# Nanobody mutations against a DUF4404 family protein

The target is a DUF4404 family protein from Gemmatimonadota.

Target sequence: MTETQERLRQRLSAIHAEALRVHDSPVRADQLSAQIQEIHAGLPDAEVGDEQRIRITGSLEDALRVLRRDDDGREAARHLQAALGQLDGGGPRRPSPFLDD

Starting nanobody, numbered sequentially: QVQLQESGGGLVQAGGSLRLSCAASGTTFDIRVRGWYRQAPGKERELVAGITLLGSAEYADSVKSRFTISRDNAKNTVYLQMNSLKPEDTAVYYCAAFRNTPSGTNYWGQGTQVTVSS

All structures, and all judgments of stronger, weaker or unchanged binding, are computed rather than measured.

## Mutant 1: T52L

What is the expected affinity change for T52L?

Result: A large decrease. In CDR2, T52 packs against target I54, T57, G58 and E61 and hydrogen-bonds to E61. Leucine yields no reliable binding pose, probably because it is bulkier and lacks the hydroxyl.

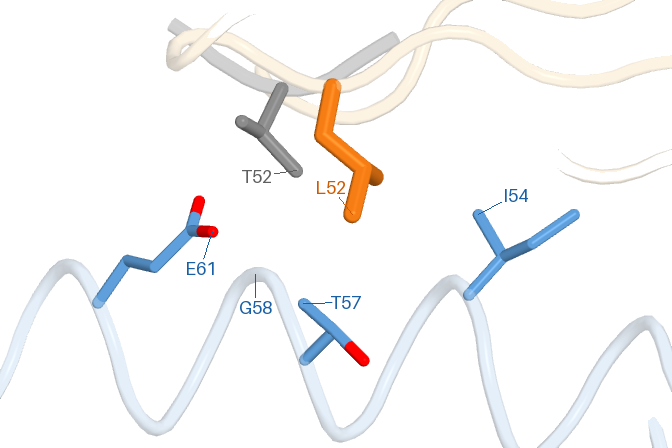
T52L beside target I54, T57, G58 and E61, with the old side chain gray, the new one orange and target residues blue. Here and below, any dashes link polar atoms that lie close in one sampled model; a bond that most other predictions lack is treated as absent in the text.

## Mutant 2: R32Y/T52W/N100H

Is R32Y/T52W/N100H predicted to bind more strongly or weakly than the running best?

Result: Far more weakly. Originally, R32 in CDR1 forms a salt bridge with target D62, while N100 in CDR3 hydrogen-bonds to target S59, D62 and H79. The mutant finds no dependable pose. Tryptophan may crowd the T52 site, but the three effects cannot be separated.

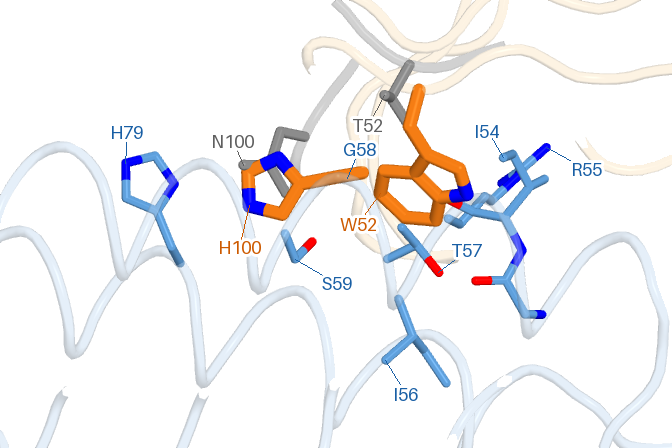
T52W and N100H, overlaid on the earlier pose, near target I54, G58, S59 and H79.

## Mutant 3: T52Y

If we introduce T52Y, should we expect the binder to improve?

Result: No, expect a steep decline. The model cannot place this mutant with confidence. Tyrosine has a hydroxyl, but at the end of a large ring, probably too far out to replace threonine's bond to target E61.

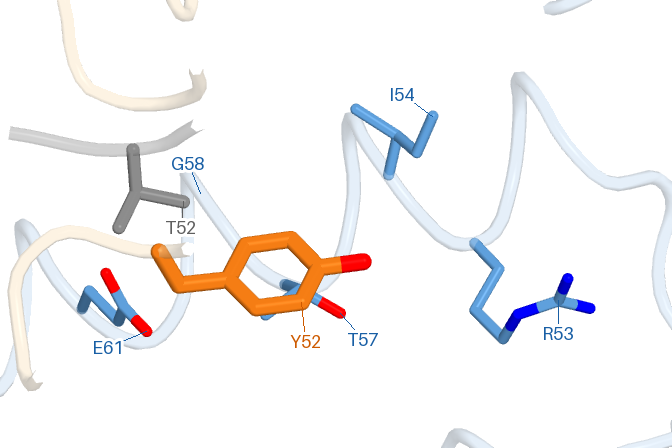
T52Y with target R53, I54, T57, G58 and E61.

## Mutant 4: S56G

Does S56G improve predicted binding, or is it a liability?

Result: It's a liability. S56 gives CDR2 a second hydrogen bond to target E61. Glycine removes that side chain and may loosen the loop, either of which could explain why the pose becomes uncertain.

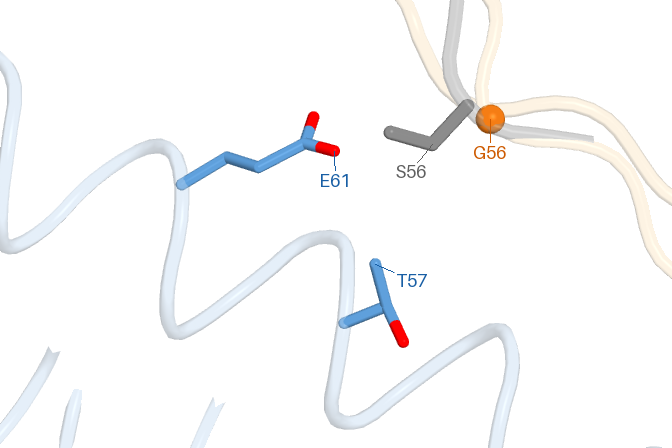
S56G beside target T57 and E61.

## Mutant 5: N100D

How is affinity expected to change with N100D?

Result: It increases, and this becomes the running best. Aspartate keeps the hydrogen bonds to target S59 and H79, but loses the one to D62 and sits near that residue's negative charge. Binder L47 gains packing against target E51. These contacts do not clearly explain the improvement.

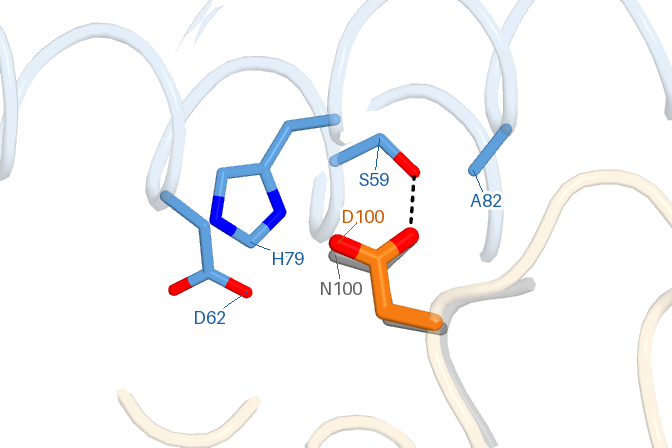
N100D among target S59, D62, H79 and A82.

## Mutant 6: V33Y

Is V33Y modelled as a stronger or weaker binder than the running best?

Result: Much weaker. V33 in CDR1 makes a compact hydrophobic contact with target I54. With tyrosine, no convincing pose emerges, suggesting there is too little room for the ring.

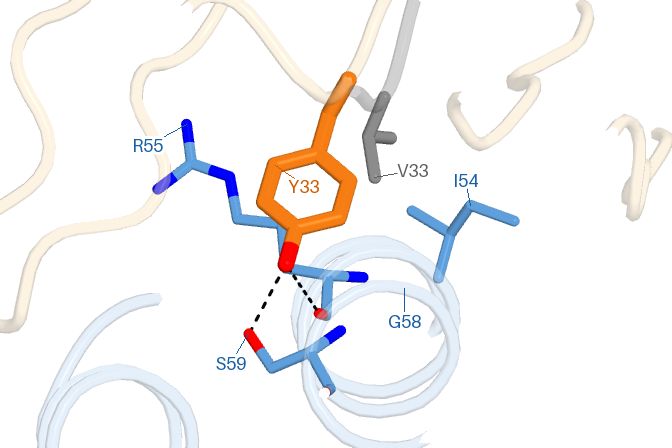
V33Y near target I54, R55, G58 and S59.

## Mutant 7: E58Q

Should we expect E58Q to improve the binder?

Result: Yes, improvement is expected, and E58Q joins N100D in the running best. In CDR2, E58 forms a salt bridge with target R53 but lies near the negative D50. Neutral glutamine still packs against R53 and I54 and hydrogen-bonds to D50's backbone. Relieving the repulsion probably outweighs losing the bridge. Binder F98 and R99 also gain contacts with target E51 and R55, respectively.

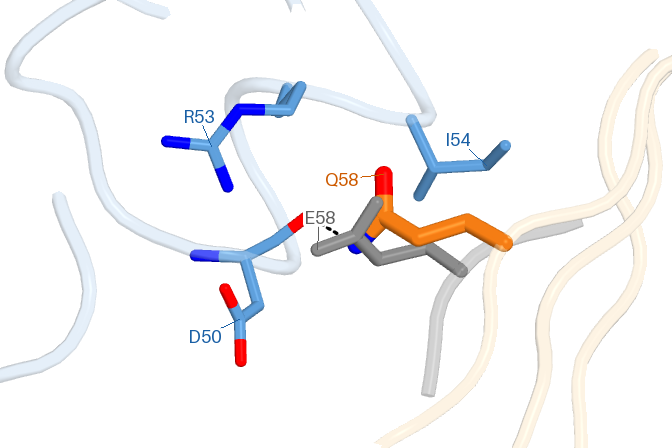
E58Q with target D50, R53 and I54.

## Mutant 8: G104P/N106D

Is G104P/N106D predicted to help binding or hinder it?

Result: It hinders binding. In CDR3, G104's backbone hydrogen-bonds to target R55, and N106 bonds to E51 and R55. Proline instead packs against target R94, while aspartate forms a salt bridge with R55. Binder F98, R99 and P102 each lose a contact, so the pair may distort the loop.

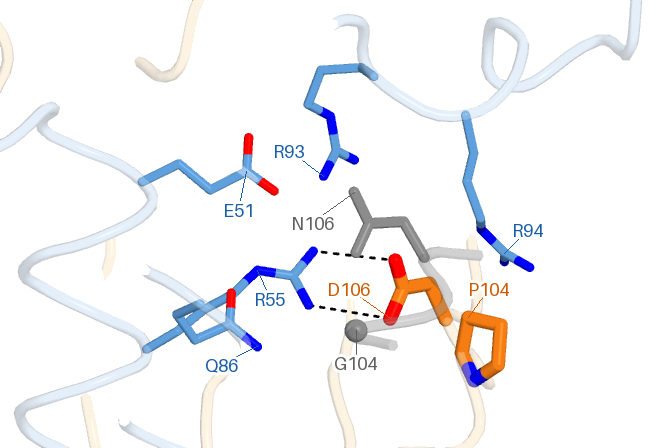
G104P and N106D near target E51, R55, Q86 and R94.

## Mutant 9: G50V/G104E

What is the expected affinity change for G50V/G104E?

Result: A large decrease. G50 in CDR2 only grazes target I54, whereas valine packs against I54 and R55. E104 loses glycine's backbone bond to R55 and just brushes target R94. The pose shifts, separating binder R32 from target D62 and binder V33 from target I54. Added bulk may push the nanobody out of position.

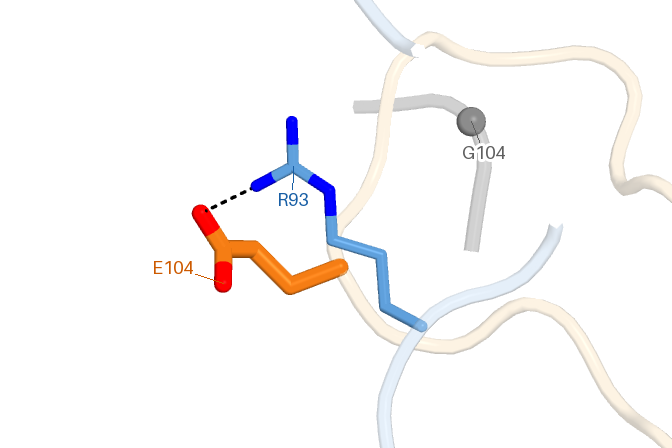
G104E near target R93, with the old binder overlaid on the new pose.

## Mutant 10: G50T/N106S

Should G50T/N106S be a stronger or weaker binder than the running best?

Result: Weaker, by prediction. Threonine adds a hydrogen bond to the backbone of target I54, but serine loses N106's bonds to target E51 and R55. Again the binder moves, and R32 trades target D62 for E75. Both this mutant and the previous one enlarge G50, hinting that space there is tight, though neither isolates that change.

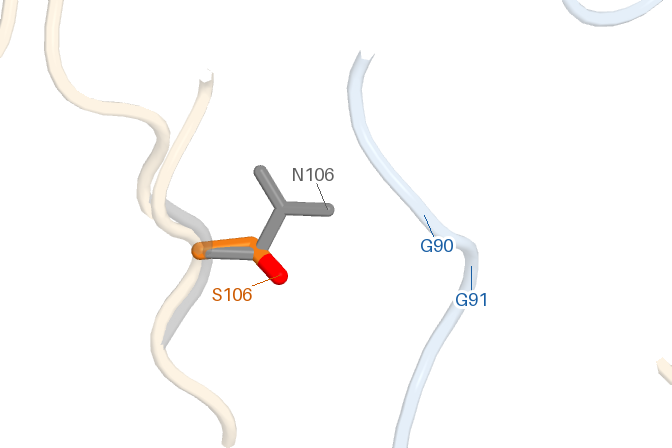
N106S near target G90 and G91, with the old binder overlaid on the new pose.

## Mutant 11: T101H

If we introduce T101H, should we expect an improvement?

Result: No, expect no meaningful change, so the running best stays. T101 in CDR3 hydrogen-bonds through its backbone to target Q86. Histidine makes only glancing contact with target R55, A82 and Q86, suggesting that the bond is dispensable.

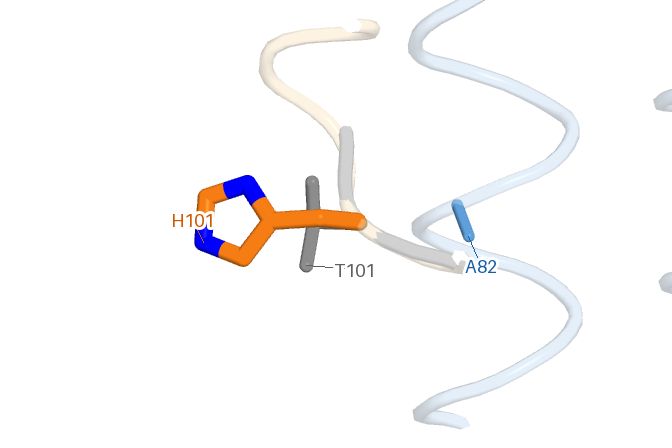
T101H beside target A82.

## Mutant 12: R32W/T52Q/N106Y

Does R32W/T52Q/N106Y improve modelled binding, or is it a liability?

Result: It's a severe liability. The mutations replace binder residues that bond to target D62, E61, E51 and R55, and no trustworthy pose remains. Blame cannot be assigned, but every larger replacement for T52 so far, polar or not, accompanies a steep decline.

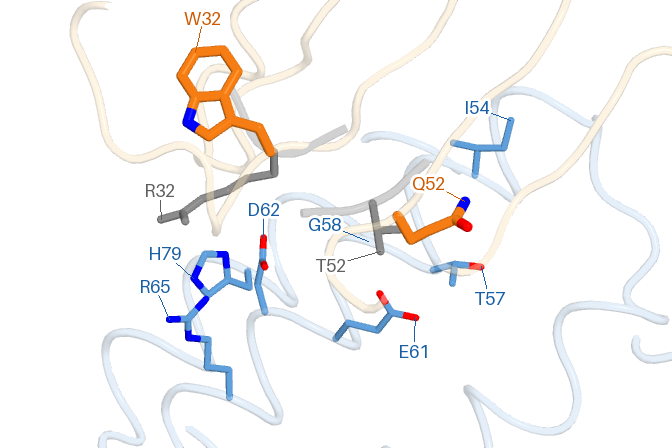
R32W and T52Q near target I54, G58, E61, D62 and R65.

## Mutant 13: T101F

What affinity change is expected from T101F?

Result: A decrease. In place of the backbone bond to target Q86, phenylalanine packs against target R78, H79 and A82. Although binder Q58 and D100 gain contacts, binder F98, R99 and P102 lose some. Accommodating this ring may cost the rest of CDR3 its fit.

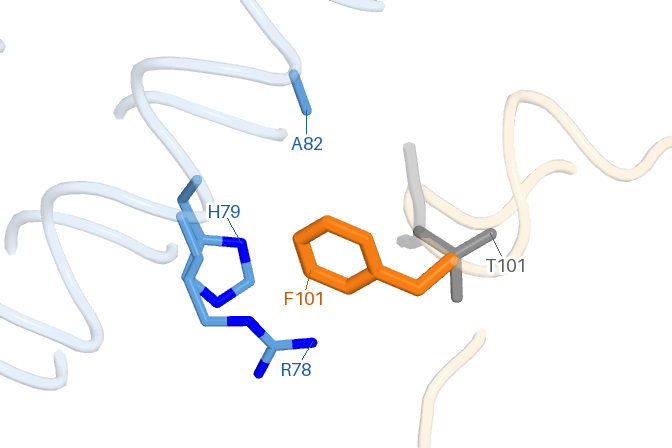
T101F against target R78, H79 and A82, with the old binder overlaid on the new pose.

## Mutant 14: G50V/L53I/N106Y

Is G50V/L53I/N106Y predicted to be stronger or weaker than the running best?

Result: Far weaker. Beforehand, G50 and L53 in CDR2 lightly touch the target, and N106 bonds to target E51 and R55. None of the replacements holds a consistent contact. The pose shifts, and binder V33, Y37 and L47 lose contacts with target I54, E51 and D50, respectively. Crowding at position 50 is again plausible but unproven.

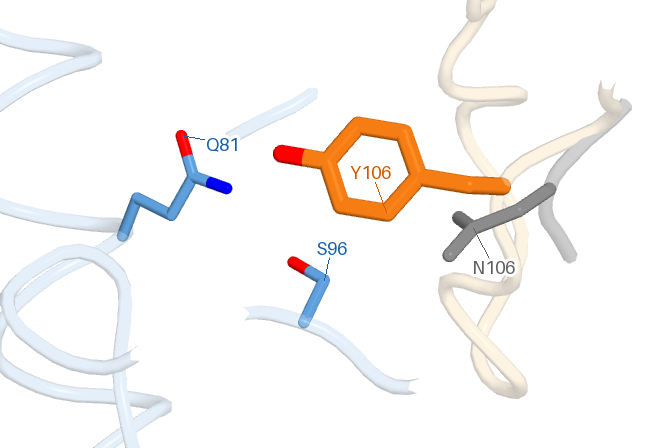
N106Y near target Q81 and S96, with the old binder overlaid on the new pose.

## Mutant 15: R32Q/T105D

Should we expect the binder to improve with R32Q/T105D?

Result: Yes, improvement is expected, and both mutations enter the running best. R32 pairs with target D62 but sits near the positive R65. Glutamine avoids that repulsion, packs against target G58 and D62, and hydrogen-bonds to D62 and the G58 backbone. In CDR3, T105 skims target R55, while D105 has no lasting contact. The contacts point toward R32Q, though it is not tested alone.

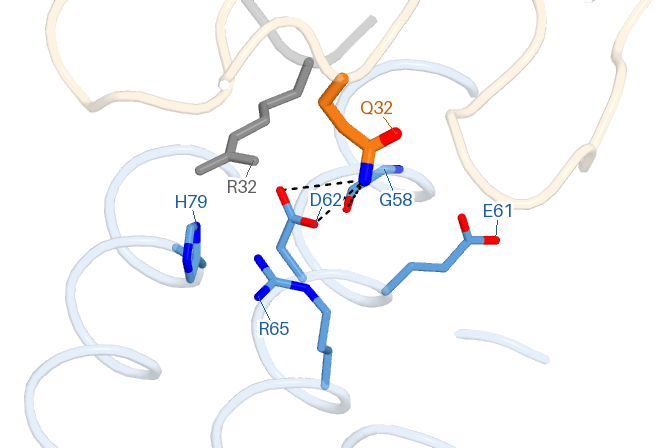
R32Q among target G58, E61, D62, R65 and H79.

## Mutant 16: L54A/T101L/N106T

Is L54A/T101L/N106T a predicted asset or a liability?

Result: An asset, and it becomes the running best. In CDR2, alanine preserves L54's packing against target E61. T101 by now only brushes target A82, whereas leucine packs against R78 and H79. N106 has lost regular contact, and threonine restores a hydrogen bond to target R55.

The pose shifts. Binder V33, Y37 and F98 gain packing, while Q32 loses its bond to the target G58 backbone. Leucine may fit more easily than phenylalanine, but no single mutation can take the credit.

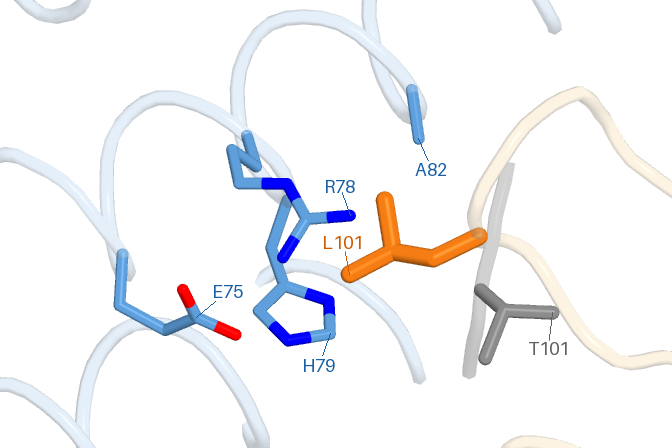
T101L near target E75, R78, H79 and A82.

## What this target wants from a binder

The overall best carries R32Q/L54A/E58Q/N100D/T101L/T105D/N106T. It has a confidently modelled interface and is predicted to bind far better than the starting nanobody.

Final sequence: QVQLQESGGGLVQAGGSLRLSCAASGTTFDIQVRGWYRQAPGKERELVAGITLAGSAQYADSVKSRFTISRDNAKNTVYLQMNSLKPEDTAVYYCAAFRDLPSGDTYWGQGTQVTVSS

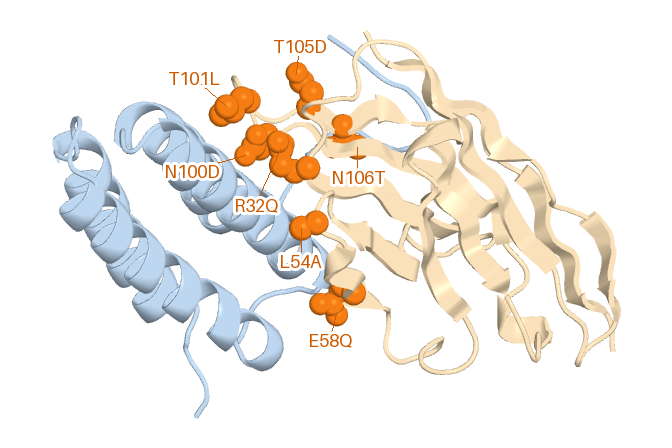
The final complex, with the target pale blue, the binder pale orange and the mutated side chains as orange spheres.

The predictions favor compact residues against the target helix spanning I54 to E61. Keep the binder's V33 against I54, and the hydroxyls of T52 and S56 bonded to E61. Framework Y37 and L47 add support at target E51 and D50.

Where opposite target charges lie together, neutral hydrogen-bonding side chains appear to suit: glutamine at binder 58 near target D50 and R53, and probably at binder 32 near target D62 and R65.

In CDR3, the models favor aspartate at 100, bonded to target S59 and H79. Binder F98 and T106 engage target R55, while L101 covers target R78 and H79, although the support for T106 and L101 comes from a combined mutant.

The predictions argue against enlarging binder positions 33 and 52, removing the S56 side chain, or placing phenylalanine at 101. More tentatively, they favor leaving the binder's G50 and G104 as glycines.